Designing a nanobody against a DUF3224 family protein

A methionine on one strand of the target, a DUF3224 family protein from Burkholderiales, meets all three binding loops of the starting nanobody, offering both a greasy side chain and backbone hydrogen bonds. All structures here are computed, and the effects on binding are predicted from them rather than measured.

Target: MLAFGTVKLKGMDEKFDQNTGLTRSLVNHRYNGDIDAEARFECLTYAPCANTASFVGLEYLSGRIGGRTGGFILQHVGSIKAGRYESTLNVLSGSGTGDLAGIRGHGCTTWDGGAEQSSQVLLEYTFE

Starting nanobody: EVQLVESGGGLVQAGGSLRLSCVASGIDVSIYAIAWYRQPPGNERDWVATIGSTSIYYADSVKGRFTVSRDNAKNTLYLQMNSLEPEDTATYYCWDRFNLIWGQGTLVTVSS

Folding the sequences together gives this model.
């Protein structure tokens, strides 16, 4: 099954660790489209220079995908290069709740650098 | 288009105070986490403080002397700098880590 959606930033708090150069972020997201959910993303980011960064994190989504209601966790591994975001997504096995129990999947997020300040998400998912 | 524009820098005597402004456009300062950095002459940029949607963090070197605040209606951040020391002399920048956007900077010179 394929899900397309957009994700918007709804709030962000960050703590920079001067000793390691890592930033810890707590981010609130809103998904719209085939994914209709509120989400909380916890990530670590390393930005060694002005126009590049790498990040990893886990995102808890609560809402709907494809008409099924529940929660699940997305793992993100991504980069920012010259203002362009790309991340690879994996559904964490065993994280599905409610009607999303047994959800598995993978996908990607891209930010096209538009003025709307949102990203596009694509998720291919199945149920075990 | 995201932009950050700093202002309010100038020459000040040691022990004095100065307030810097960072006007944002293209992002909502109540949602995004924005940092203040400073670059002393001939040195690398150093982190000063970060203000997020619910939290504020300061570098140890400025705690108790510097305060960050936000005016959401003006989409503006402020850096209030008190008890200034000559080592606070630097160009001060705003940084949006999410979009990797820096402001142009504003120069603060603290004379003894």
């Amino acid at each position: 099954m394929l899900a397309f959606g957009t994700v918007k930033l709804k709030g962000m708090d960050e703590k920079f660790d001067q000793n390691t150069g890592l930033t810890r972020s707590l981010v609130n997201h809103r998904y719209n489209g085939d994914i209709d959910a509120e989400a909380r993303f916890e990530c670590l980011t390393y930005a060694p220079c002005a126009n590049t960064a790498s990040f990893v994190g886990l995102e808890y989504l609560s809402g709907r995908i494809g008409g099924r209601t529940g929660g699940f966790i997305l793992q993100h591994v991504g980069s920012i290069k010259a203002g362009r975001y790309e991340s690879t997504l994996n559904v964490l096995s065993g994280s599905g709740t409610g009607d999303l129990a047994g959800i598995r999947g993978h996908g990607c997020t891209t930010w096209d650098g538009g003025a709307e300040q949102s990203s596009q998400v694509l998720l291919e998912y199945t149920f075990e | 288009e995201v932009q950050l524009v700093e202002s309010g820098g100038g020459l000040v005597q040691a022990g004095g105070s100065l307030r810097l402004s960072c006007v944002a456009s293209g992002i909502d300062v109540s949602i995004y986490a924005i940092a203040w950095y400073r670059q002393p002459p001939g040195n690398e940029r150093d982190w000063v403080a970060t203000i997020g949607s619910t939290s504020i963090y300061y570098a140890d070197s400025v705690k108790g002397r510097f305060t960050v605040s936000r005016d959401n209606a003006k989409n503006t951040l402020y850096l209030q700098m008190n008890s200034l020391e000559p080592e606070d002399t630097a160009t001060y920048y705003c940084w949006d880590r999410f979009n990797l956007i820096w402001g142009q900077g504003t120069l603060v010179t603290v004379s003894s």

Numbering runs sequentially along each chain. That methionine is target Met12, followed by the acidic Asp13 and Glu14. Mutations are always in the binder, and the starting design is the current lead until a variant beats it.

The first variant, Ile31 to Pro, Ser53 to Ile and Leu100 to Lys, underperforms badly in silico. It cannot be placed reliably on the target. Ile31 and Ser53 both bonded to the backbone of target Met12, a pairing that proline could distort.

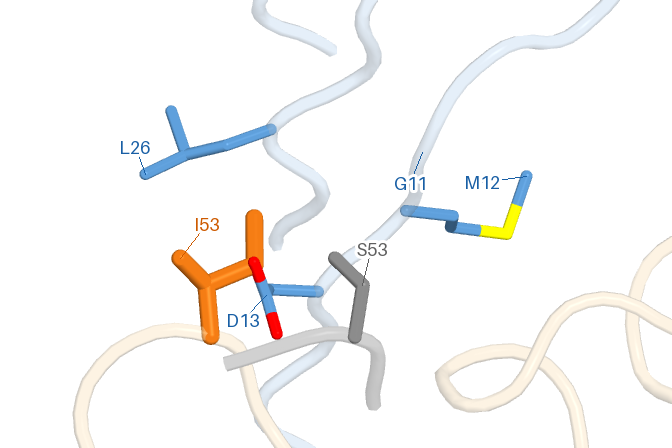
Ser53 to Ile, overlaid on the earlier pose near target Met12 and Asp13, with the old side chain gray, the new orange and target residues blue. In every panel, a dashed line is a polar contact in that particular model; some don't hold up in repeat predictions, and the text doesn't count them.

With Ile31 to Glu, Ser53 to Arg and Ala59 to Tyr, predicted affinity falls. The backbone pairing survives, but Glu31 leaves target Leu9, and Arg53 lacks the serine hydroxyl's bonds to target Met12 and Asp13.

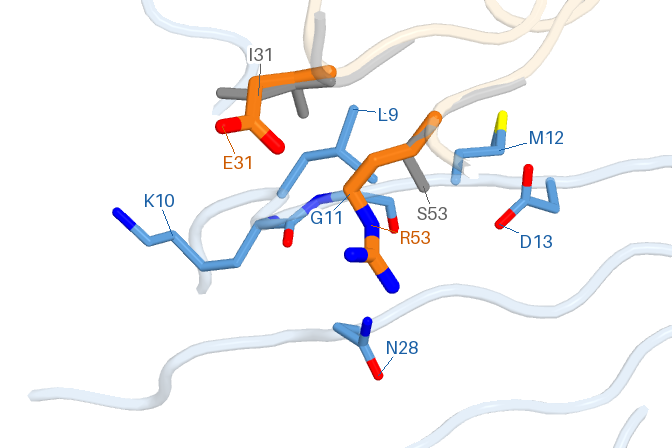
Ser53 to Arg and Ile31 to Glu beside target Leu9 through Asp13.

Ala33 to His with Arg97 to Ser is expected to hurt greatly. His33 gains hydrogen bonds to target Glu14 but may crowd the strand, while Ser97 replaces a salt bridge to that glutamate with a hydrogen bond. Framework Trp47 also loses target Phe16 and Gln18.

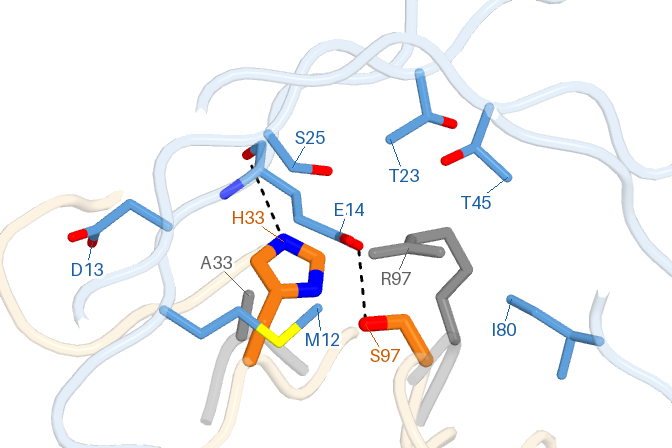
Arg97 to Ser and Ala33 to His around target Met12 and Glu14.

Ile27 to Asp plus Phe98 to Ile sends predicted affinity sharply down, leaving no dependable pose. In CDR3, Phe98 lay against target Met12, Tyr85 and Trp111, a patch that isoleucine may fill poorly.

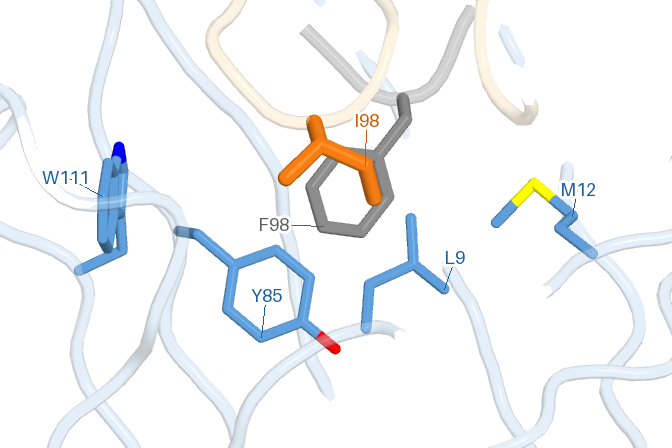
Phe98 to Ile near target Met12, Tyr85 and Trp111.

Tyr57 to Gln with Phe98 to Arg outperforms the start in silico and becomes the current lead. In CDR2, Gln57 bonds to the backbone of target Phe16. Arg98 lies along target Leu9 and Met12 and bonds to His29, suggesting that this patch suits a long side chain with a polar tip.

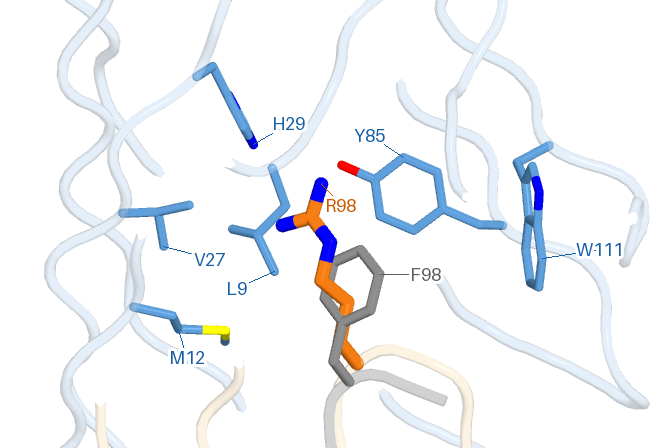
Phe98 to Arg near target Leu9, Met12 and His29.

Ile56 to Ala, with the reversions Gln57 to Tyr and Arg98 to Phe, is predicted to destabilize the complex strongly. Tyr57 bonds to the target backbone too, so the lost link to target His29 is a plausible cause. Position 56 makes no lasting contact but could support CDR2.

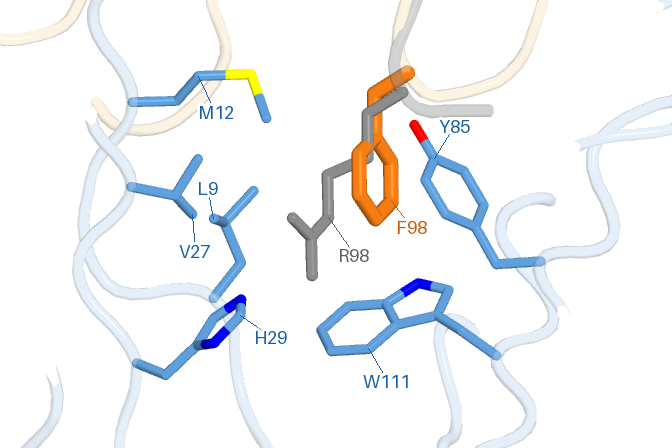
Arg98 to Phe near target Met12, His29 and Tyr85.

Predicted affinity drops with Thr54 to Tyr, Ala59 to Thr and Arg97 to His. Tyr54 gains a bond to target Asn28, but the salt bridge to Glu14 goes, and binder Arg98 slips off target Met12 and His29.

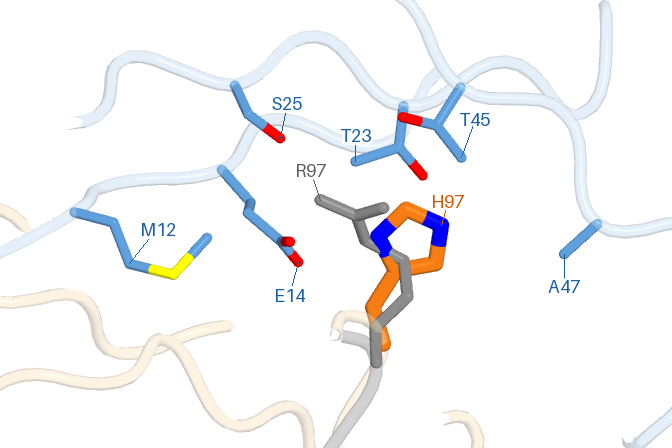
Arg97 to His beside target Glu14, Thr23 and Thr45.

Ile31 to Leu, Ala59 to Gln and Arg97 to Ser are together expected to help, and all are carried forward. In CDR1, Leu31 keeps the old contacts and adds target Gly11, while Gln59 only grazes target Gln18. Ser97 hydrogen-bonds to target Glu14, so the salt bridge appears dispensable, which casts suspicion on His33 in the earlier Ser97 variant.

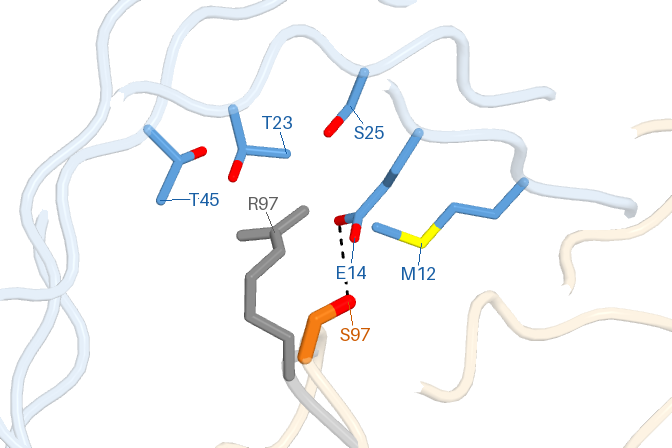
Arg97 to Ser beside target Glu14, Ser25 and Thr45.

Ile27 to Lys with Arg98 to His underperforms the current lead in silico. Position 27 stays peripheral, whereas His98 loses target Leu9 and His29 and merely brushes Met12, probably for lack of reach.

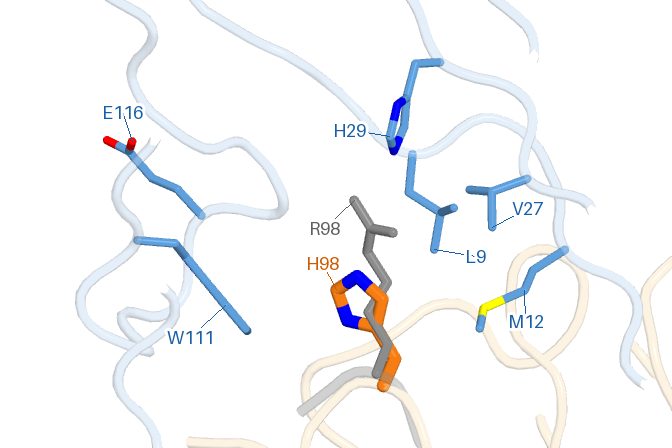
Arg98 to His near target Leu9, Met12 and His29.

After Asp28 to Thr and Leu31 to Gly, predicted affinity falls steeply. Neither residue at 28 engages the target consistently. Gly31 keeps the backbone bond to target Met12 but no longer covers Leu9, Lys10 and Gly11, so that bond alone seems insufficient.

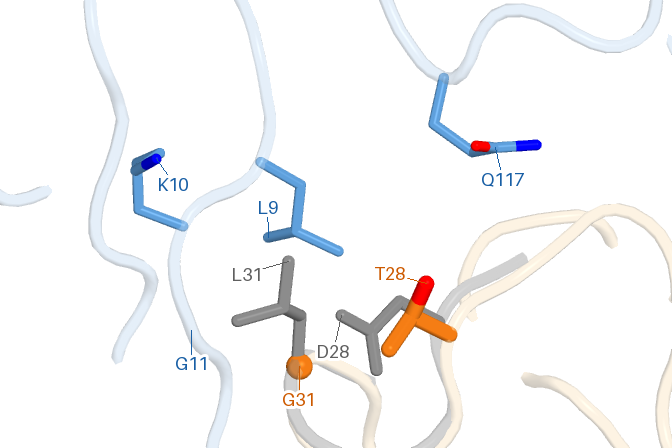
Leu31 to Gly and Asp28 to Thr near target Leu9, Lys10 and Gly11.

Ile27 to Trp with Ala33 to Val is expected to hurt considerably. Trp27 finds no stable partner. Val33 adds contact with target Asp13, yet packing is lost at Gly11, Phe16 and Ala53 of the target, as though the extra bulk wedged the surfaces apart.

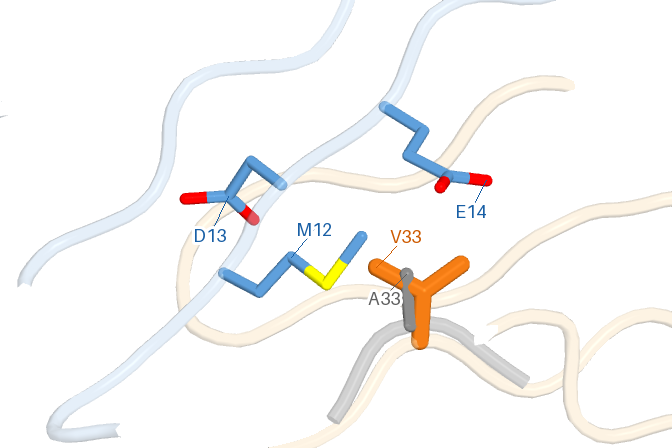
Ala33 to Val against target Met12, Asp13 and Glu14.

The variant carrying Ser53 to Tyr, Thr54 to His and Asn99 to Lys underperforms by a wide margin in silico. Lys99 still meets target Trp111, but the two rings give up the side-chain bonds to target Met12 and Asp13. Small polar groups probably fit better so close to the strand.

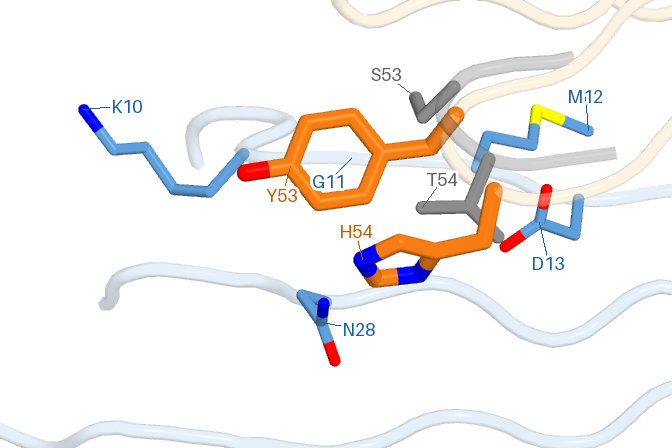
Ser53 to Tyr and Thr54 to His beside target Gly11, Met12 and Asp13.

Trp95 to Met with Asn99 to Ser is predicted to stabilize the complex, and this variant becomes the current lead. Ser99 stays against target Trp111 and gains a backbone-to-backbone bond with Gly83. Met95 gives up target Ala47, but binder Val2 now reaches target Trp111 and binder Thr50 reaches target Glu14. Perhaps a slimmer CDR3 lets the nanobody settle closer.

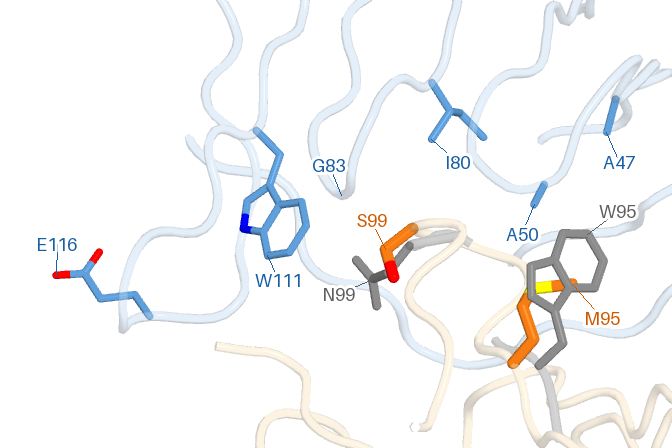
Asn99 to Ser and Trp95 to Met near target Ala47, Gly83 and Trp111.

Ala33 to Gly and Ser97 to Tyr bring a large fall in predicted affinity. Gly33 hardly reaches target Met12 and Glu14, and Tyr97 leans on that glutamate without the serine's hydrogen bond, possibly leaving its charge poorly satisfied.

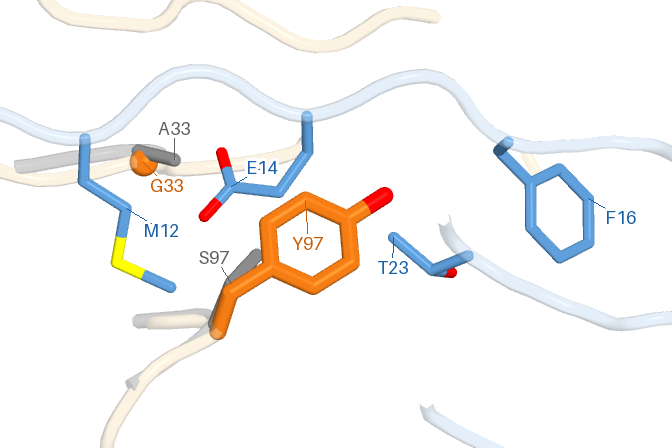
Ser97 to Tyr and Ala33 to Gly around target Met12 and Glu14.

Tyr32 to Asn, Ser53 to Glu and Arg98 to Gly are predicted to destabilize the complex severely. No trustworthy pose emerges, but the mutations would strip away side chains covering target Leu9 and put an acid beside target Asp13.

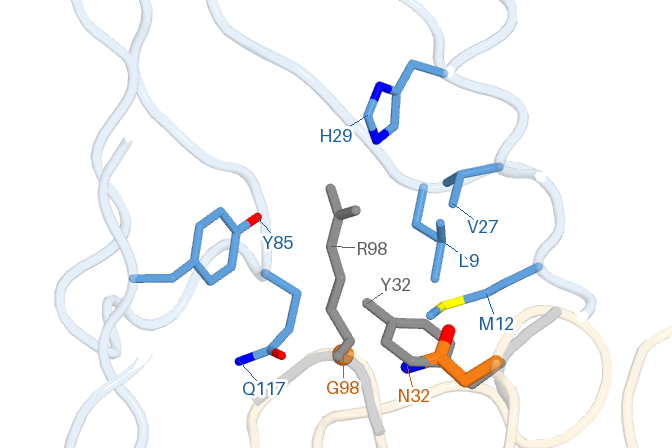
Arg98 to Gly and Tyr32 to Asn, overlaid on the earlier pose near target Leu9, Met12 and His29.

Thr54 to Asn with Ile101 to Leu leaves predicted affinity essentially unchanged, and the current lead stays. Asn54 preserves the bonds to target Asp13, and Leu101 rests on target Gly83 as isoleucine did.

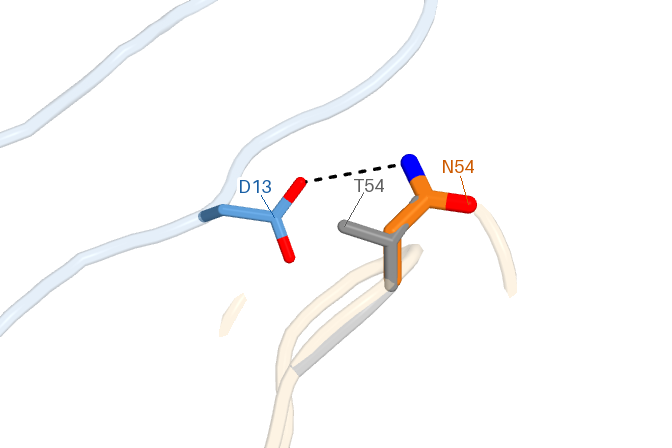
Thr54 to Asn beside target Asp13.

Gly52 to Arg with Ser55 to Gly underperforms heavily in silico, and its placement is uncertain. Gly52 sat just off target Met12 and Asp13, where arginine may not fit, and Gly55 lacks the hydroxyl that bonded to that aspartate.

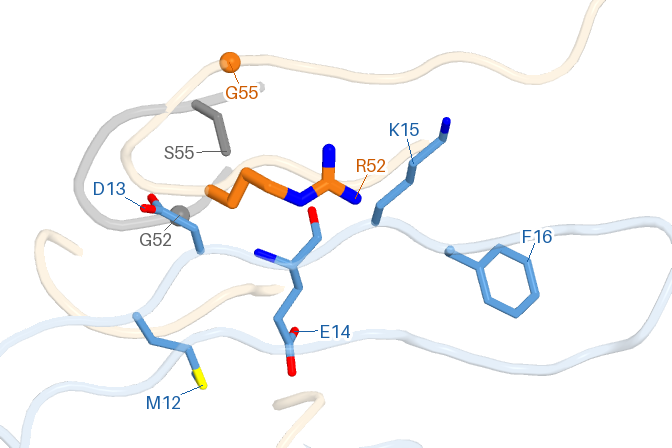
Gly52 to Arg and Ser55 to Gly along target Met12 through Phe16.

Arg98 to Lys with Ser99 to Arg performs about level with the current lead in silico and is not adopted. Lys98 retains target Met12, Tyr85 and the bond to His29. Arg99 loses the backbone bond to target Gly83, and the contacts do not explain why that costs so little.

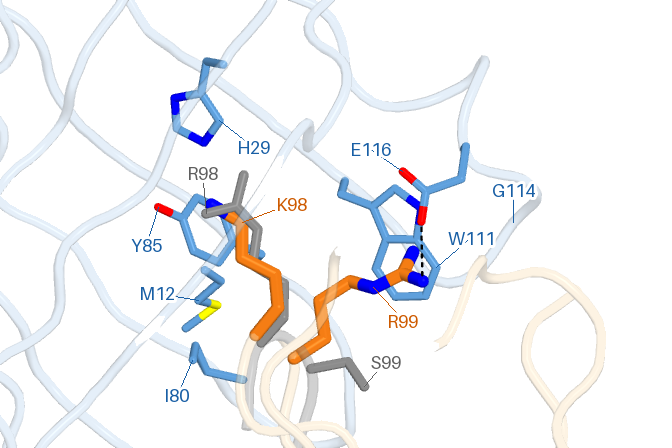
Arg98 to Lys and Ser99 to Arg near target His29, Tyr85 and Trp111.

The best design therefore carries Ile31 to Leu, Tyr57 to Gln, Ala59 to Gln, Trp95 to Met, Arg97 to Ser, Phe98 to Arg and Asn99 to Ser. It far outperforms the start in silico, and its interface is modelled with confidence.

Final nanobody: EVQLVESGGGLVQAGGSLRLSCVASGIDVSLYAIAWYRQPPGNERDWVATIGSTSIQYQDSVKGRFTVSRDNAKNTLYLQMNSLEPEDTATYYCMDSRSLIWGQGTLVTVSS

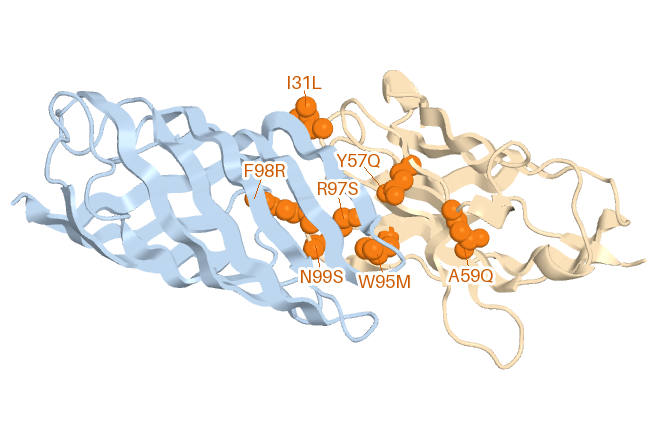
The final complex, with the target pale blue, the binder pale orange and side chains that differ from the start as orange spheres.

The predictions favor a binder that follows the target strand from Leu9 to Phe16, pairing with the Met12 backbone through binder positions 31 and 53. They prefer an aliphatic side chain at 31, alanine at 33, and small hydrogen-bonding residues at 53 to 55 around target Asp13. Glutamine at 57 reaches the backbone of target Phe16, and serine at 97 suffices for target Glu14. Position 98 does best with a long donor, arginine or lysine, that crosses target Met12 to His29, while positions 99 to 101 cover target Trp111, Ile80 and Gly83.

Because the mutations came in groups, each preference is an inference. With that caution, the predictions argue against bulk at binder positions 33 and 52 to 54, rings at 97, and glycine wherever a side chain already touches the strand.